User: Which surface of the ATP synthase F1 epsilon subunit from Aquificota does this nanobody cover?

Target: MKLLSLNLITPEKKETFNIRYLSLEDVEGSLGIYPEHQDFITVLTRSIGHFVDQEGKKIYIAYDYGILNVEKNRVSLVTRTAVKGESVEEIKEELSKRISRIEVFEKKLRENIQILERMIMKQIVEVERG

Starting nanobody: QVQLQESGGGLVQAGGSLRLSCAASGNIDKLEDVGWYRQAPGKERELVAGIYGRDYKDYADSVKGRFTISRDNAKNTVYLQMNSLKPEDTAVYYCAVWLNRRRHLLRDALYWGQGTQVTVSS

Reply: It covers a face of strands and adjoining loops, where aromatic side chains lie beside positive charges. Every structure and outcome described here is a computational prediction, with no measurement behind it.

With each chain numbered sequentially, binder Asp33 in CDR1 and Asp108 in CDR3 form salt bridges with target Lys58, against which binder Trp98 also rests. In CDR2, binder Tyr52 and Tyr56 lean on target Tyr21, while binder Asp58 pairs with target Arg20. Framework residues add contacts with target Met1, Arg20 and Gly56.

User: Call the best design so far the parent sequence. How does the candidate p.Asp33Thr + p.Leu106Ser + p.Arg107Glu compare with it?

Reply: It underperforms in silico and is set aside. Threonine lacks the charge that pairs Asp33 with target Lys58, which may matter more than changing the faint CDR3 contacts of Leu106 and Arg107. No reliable pose emerges, so the new contacts are unknown.

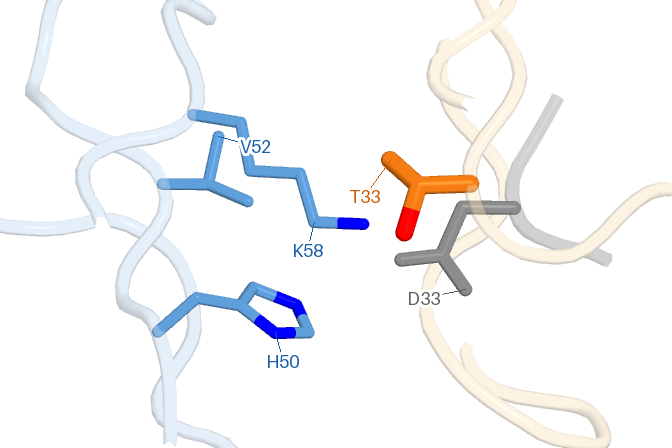
The mutation p.Asp33Thr is shown with the old side chain gray, the new one orange, and target His50, Val52 and Lys58 blue. Each close-up shows one of several predicted models, with close polar atoms joined by dashes; the text goes by what most predictions agree on, which may be fewer bonds.

User: What about p.Asp33Ser + p.Tyr52Lys + p.Tyr56Ile + p.Arg107Met?

Reply: This candidate underperforms in silico, and its placement is uncertain. It removes the Asp33 charge and both CDR2 rings that lie against target Tyr21. Any of these losses could be responsible.

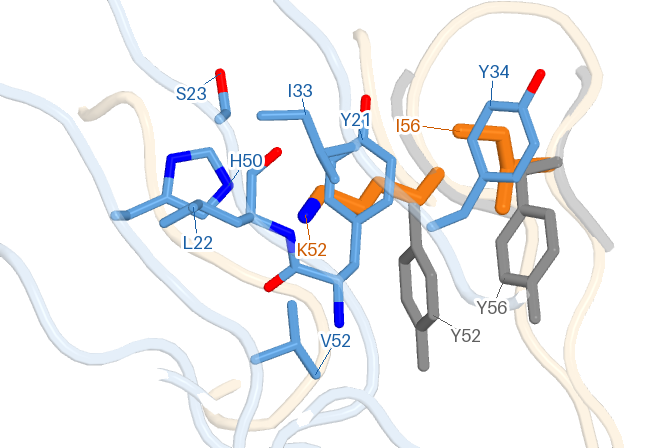
On the parent pose, p.Tyr56Ile + p.Tyr52Lys appears with target Tyr21, Tyr34 and Val52.

User: And p.Asp29Arg + p.Arg103Asp + p.Leu106Gly + p.Arg107Asp?

Reply: It underperforms computationally, with no dependable pose. The old contacts explain little: binder Asp29 and Arg103 have no steady partners, while Leu106 and Arg107 only graze target Val88, Glu89 and Lys92.

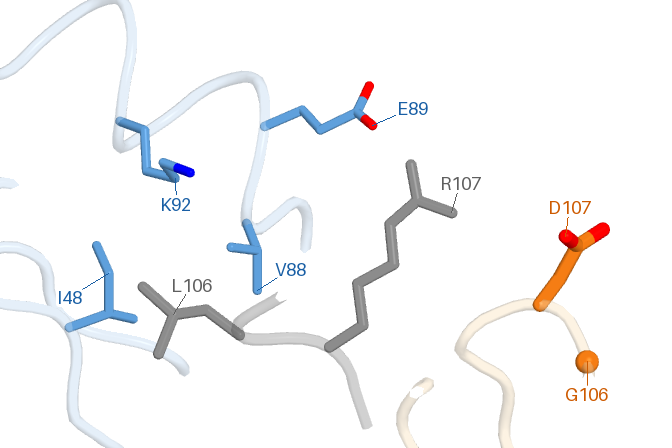
Target Val88, Glu89 and Lys92 accompany p.Arg107Asp + p.Leu106Gly, overlaid on the parent pose.

User: How does p.Gly53Ser + p.Tyr56Thr + p.Asp58Leu fare?

Reply: These CDR2 mutations underperform in silico and leave the pose unresolved. Leucine cannot replace the salt bridge from Asp58 to target Arg20, and threonine is probably too small to span target Tyr21, Tyr34 and Pro35 as Tyr56 does.

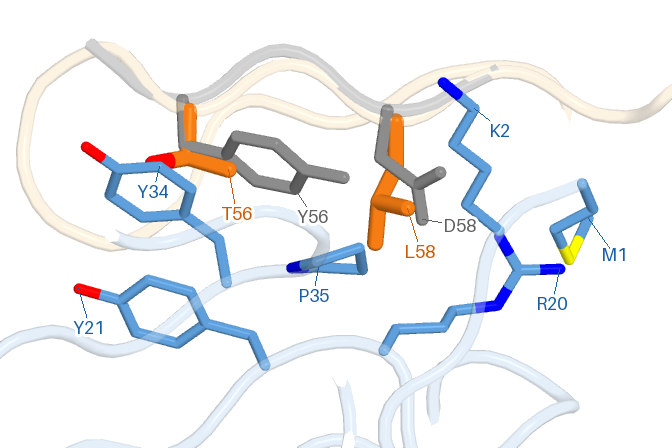
The parent pose frames p.Tyr56Thr + p.Asp58Leu with target Arg20, Tyr21, Tyr34 and Pro35.

User: What happens with p.Tyr52Lys + p.Leu106Tyr + p.Asp108Glu?

Reply: The candidate underperforms in silico and cannot be placed reliably. A flexible, charged lysine replaces the ring resting on target Tyr21 and Val52. Glutamate keeps the charge of Asp108, though its extra length might alter the approach to target Lys58.

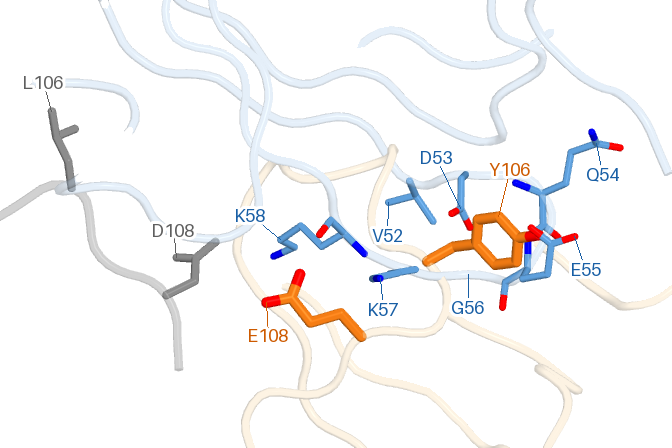
Here p.Asp108Glu + p.Leu106Tyr is laid onto the parent pose with target Val52, Glu55 and Lys58.

User: And p.Tyr52Arg + p.Gly53Leu + p.Tyr59Trp?

Reply: It underperforms the parent sequence in silico. Binder Tyr52 loses its ring, while Gly53 and Tyr59, which only brush the target, become bulkier. Lost packing or crowding near target Tyr21 is plausible, but there is no trustworthy pose to check.

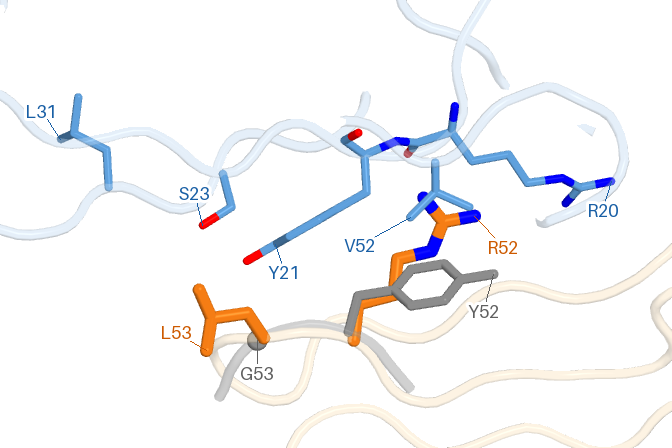
Target Arg20, Tyr21 and Val52 are drawn with p.Tyr52Arg + p.Gly53Leu on the parent pose.

User: What does p.Tyr52Leu + p.Leu106Tyr + p.Asp108Leu do?

Reply: It underperforms in silico, with its position unsettled. Leucine keeps binder position 52 hydrophobic but offers target Tyr21 no flat ring, and at 108 it cannot form a salt bridge with target Lys58. These effects cannot be separated.

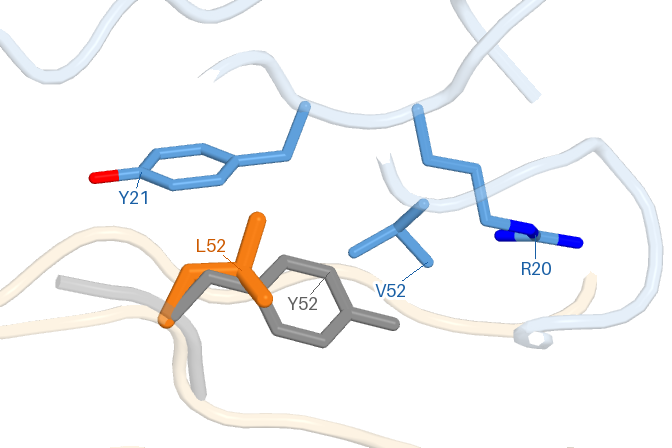
On the parent pose, p.Tyr52Leu sits with target Arg20, Tyr21 and Val52.

User: How about p.Tyr52Ile + p.Gly53His + p.Arg103Ile + p.Asp108Pro?

Reply: This set underperforms computationally and yields no clear pose. It gives up both the ring against target Tyr21 and an acid paired with target Lys58, and proline may also bend CDR3 differently.

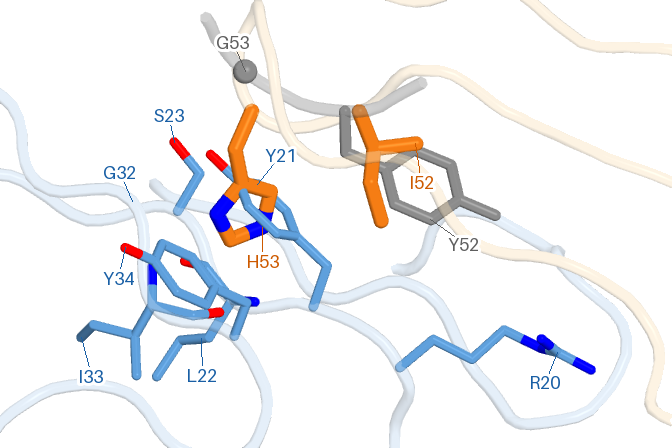
An overlay on the parent pose shows p.Tyr52Ile + p.Gly53His with target Arg20, Tyr21 and Tyr34.

User: And p.Asp55Gly + p.Arg103Ser + p.Arg107Glu + p.Asp108Gly?

Reply: It underperforms in silico, so the starting nanobody remains the parent sequence. Of these residues, only Asp108 has substantial contacts, with target Lys58 and Tyr60. Removing its side chain is a possible cause, although the new pose is uncertain.

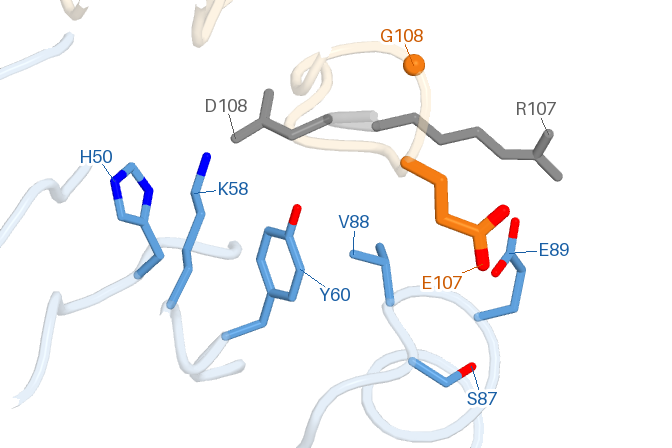
Target Lys58, Tyr60, Val88 and Glu89 appear with p.Arg107Glu + p.Asp108Gly.

User: What about p.Arg101Pro + p.Arg103Ser + p.His104Leu + p.Arg107Glu?

Reply: It outperforms in silico by a wide margin and becomes the parent sequence. Arg101 has no steady partner, whereas Pro101 nestles against target Ile48, Tyr60 and Val88, a hydrophobic patch suited to its compact ring. Binder positions 103 and 104 still lack stable contacts, and Glu107 only skims target Val88 and Glu89.

The pose also shifts. Binder Glu32 gains a hydrogen bond to target Ser23, the Tyr59 backbone gains one to target Arg20, and Leu47 meets target Gly56. Among the losses is the salt bridge from Asp108 to target Lys58. Proline is a tempting explanation, but it arrives with other mutations that make CDR3 much less positive.

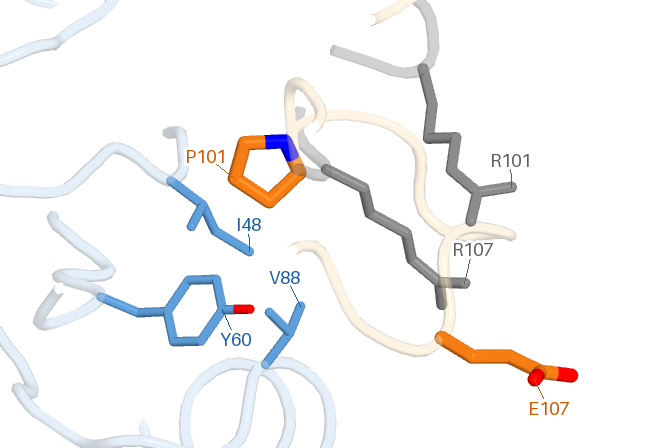
With the old binder laid onto the new pose, p.Arg107Glu + p.Arg101Pro appears beside target Ile48, Tyr60 and Val88.

User: How does p.Tyr52Phe + p.Tyr59Asp + p.Trp98Tyr compare?

Reply: It underperforms heavily in silico, without a credible pose. In the parent, Trp98 hydrogen-bonds to target His50 and lies against target His50, Lys58 and Tyr60, an arrangement the smaller tyrosine may not reproduce. Losing the Tyr52 hydroxyl or the Tyr59 ring could also contribute.

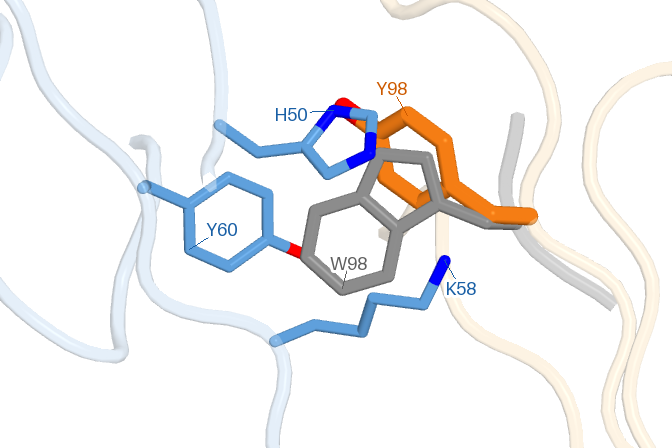
The parent pose shows p.Trp98Tyr with target His50, Lys58 and Tyr60.

User: And p.Tyr56Asp + p.Ser103Lys + p.Leu104Trp + p.Asp108Pro?

Reply: In silico, it underperforms badly and cannot be positioned with confidence. A small acid seems a poor substitute for the Tyr56 ring against target Tyr21 and Tyr34. The other positions have little contact in the parent, though their mutations might reshape CDR3.

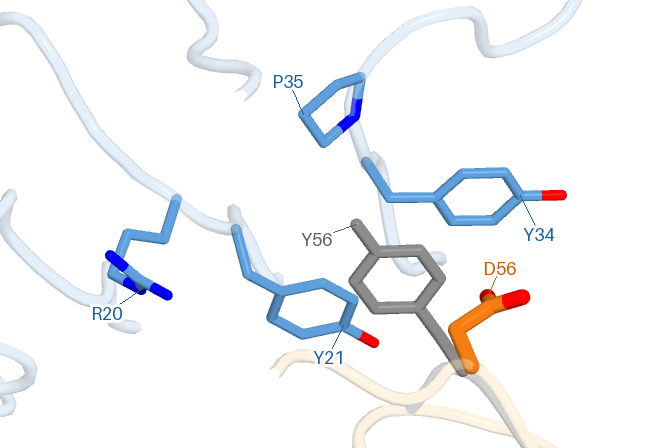
Target Tyr21, Tyr34 and Pro35 accompany p.Tyr56Asp on the parent pose.

User: What happens with p.Arg102Tyr + p.Leu104Asp + p.Leu106Asp?

Reply: The candidate greatly underperforms in silico, and its new contacts are unresolved. Binder Arg102 forms a salt bridge with target Glu25 and a hydrogen bond with target Ser30. Removing that positive charge while adding acids to the loop may cause repulsion from target Glu25.

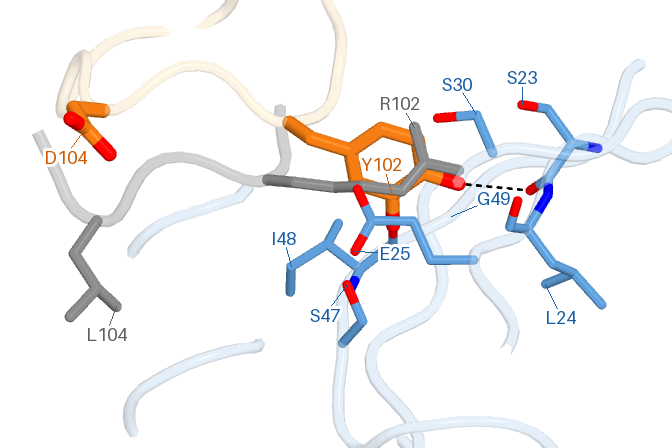
This view shows p.Arg102Tyr + p.Leu104Asp with target Glu25, Ser30, Ser47 and Ile48.

User: How about p.Glu32Asp + p.Asp33Thr + p.Ala109Arg?

Reply: It underperforms sharply in silico, with no settled pose. Shortening Glu32 may put target Ser23 out of reach, and threonine removes the carboxylate linking Asp33 to target His50 and Lys58. Arginine might also crowd target Tyr60, where little Ala109 fits and makes a backbone hydrogen bond.

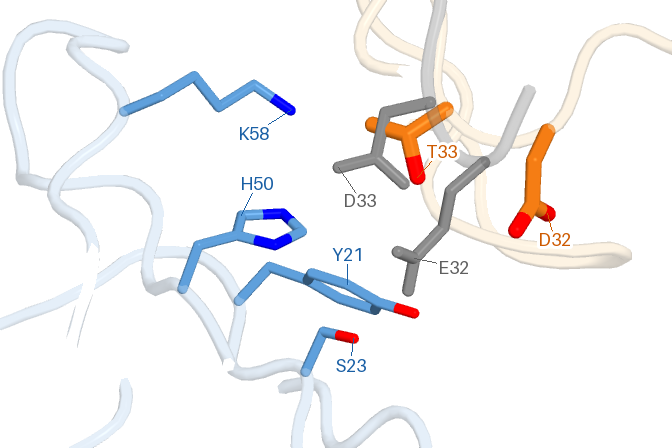
Overlaid on the parent pose, p.Asp33Thr + p.Glu32Asp appears with target Ser23, His50 and Lys58.

User: And p.Lys30Ser + p.Arg102Tyr + p.Leu106Glu + p.Glu107Ser?

Reply: This candidate underperforms in silico. Tyr102 hydrogen-bonds to the backbone of target Leu24 and Glu25 and rests against target Glu25, Ser47 and Ile48. Those contacts may not repay the loss of arginine's salt bridge to target Glu25 and hydrogen bond to target Ser30. The other mutated positions make little or no contact before or after.

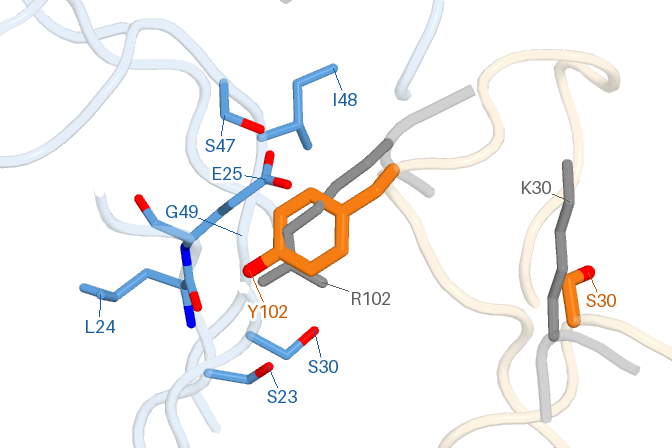
Target Leu24, Glu25, Ser30 and Ile48 are drawn with p.Arg102Tyr + p.Lys30Ser.

User: What does p.Asp58Tyr + p.Pro101Trp + p.Ala109Phe do?

Reply: It underperforms by a large margin computationally, leaving the placement in doubt. Binder Asp58 loses the charge that pairs with target Arg20, and big rings replace Pro101 and Ala109, probably overfilling the space around target Tyr60.

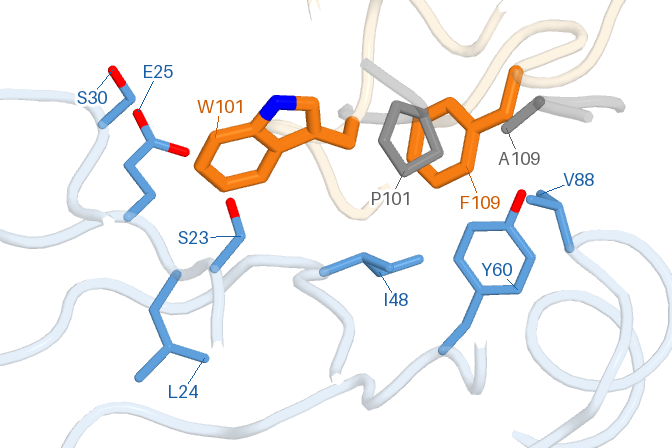
Here p.Pro101Trp + p.Ala109Phe appears with target Ile48, Tyr60 and Val88.

User: And p.Glu32Asp + p.Tyr52Ser + p.Ser103Ala?

Reply: It underperforms severely in silico and has no reliable pose. Serine is unlikely to cover target Tyr21 and Val52 as Tyr52 does, and the shorter Asp32 may miss target Ser23. Binder Ser103 has no steady contact to lose.

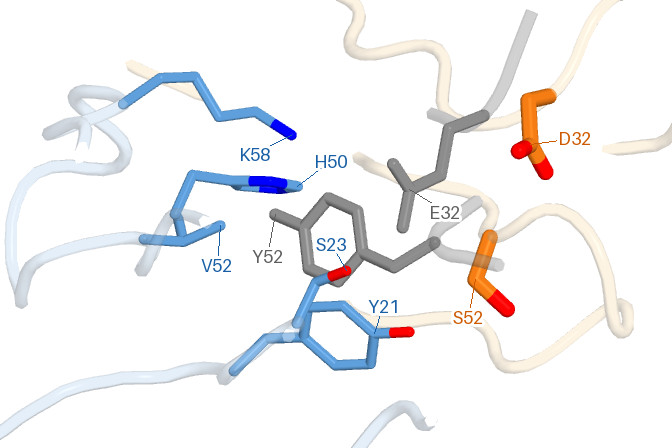
The parent pose frames p.Tyr52Ser + p.Glu32Asp with target Tyr21, Ser23 and Val52.

User: How does p.Arg54Glu + p.Asp55Gly + p.Leu106Glu fare?

Reply: It outperforms the parent sequence in silico and is carried forward. Leu106 only grazes target Val88, whereas Glu106 makes a backbone hydrogen bond to target Lys92. That bond does not require an acid, and the same mutation occurs in an underperforming candidate, so it cannot take sole credit. Binder positions 54 and 55 in CDR2 have no steady contacts before or after.

Elsewhere, binder Asn100 gains contacts with target His50 and Lys58, and Asp58 adds packing against target Arg20. Binder Glu32 loses its hydrogen bond, while Trp98 and Arg102 lose packing against target Tyr60 and Glu25, respectively.

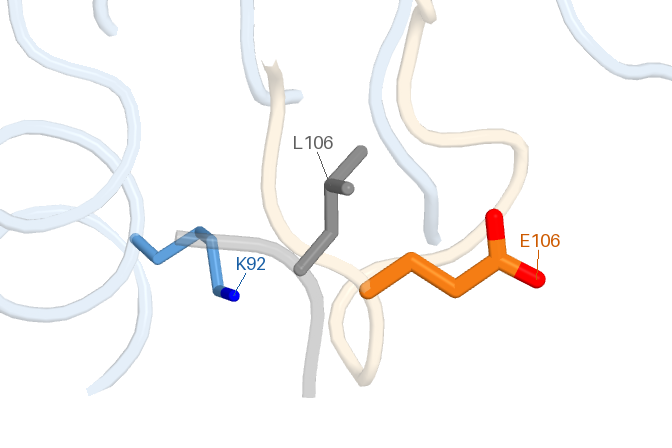
The mutation p.Leu106Glu is shown with target Lys92.

User: Which design is best overall?

Reply: The one carrying p.Arg54Glu + p.Asp55Gly + p.Arg101Pro + p.Arg103Ser + p.His104Leu + p.Leu106Glu + p.Arg107Glu. It far outperforms the starting nanobody in silico, with a confidently predicted interface.

Final nanobody: QVQLQESGGGLVQAGGSLRLSCAASGNIDKLEDVGWYRQAPGKERELVAGIYGEGYKDYADSVKGRFTISRDNAKNTVYLQMNSLKPEDTAVYYCAVWLNPRSLLEEDALYWGQGTQVTVSS

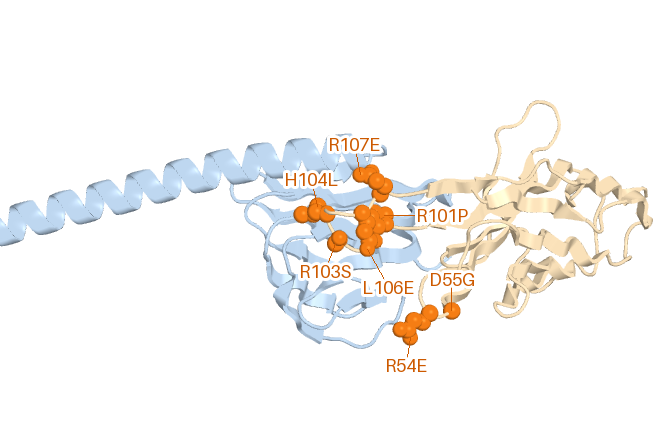
The whole final complex shows the target pale blue, the binder pale orange, and side chains that differ from the start as orange spheres.

User: What does this target want from a binder?

Reply: The predictions favor acids facing its basic residues: binder Asp33 with target Lys58, binder Asp58 with target Arg20 and, in the final model, binder Glu107 with target Lys92. They also favor aromatic side chains, with binder Tyr52 and Tyr56 around target Tyr21 and binder Trp98 against target Lys58.

In CDR3, they favor compact Pro101 on target Ile48, Tyr60 and Val88, beside Arg102, which hydrogen-bonds to target Ser30. In the final model, hydrophobic Leu104 also reaches target Ile48 and Leu95, while Asn100 and Asp108 contact target Tyr60.

They disfavor stripping the CDR2 rings, neutralizing binder Asp33, Asp58 or Arg102, and adding bulk at binder positions 101 and 109. Because every candidate combines mutations, each of these preferences is an inference about predicted binding.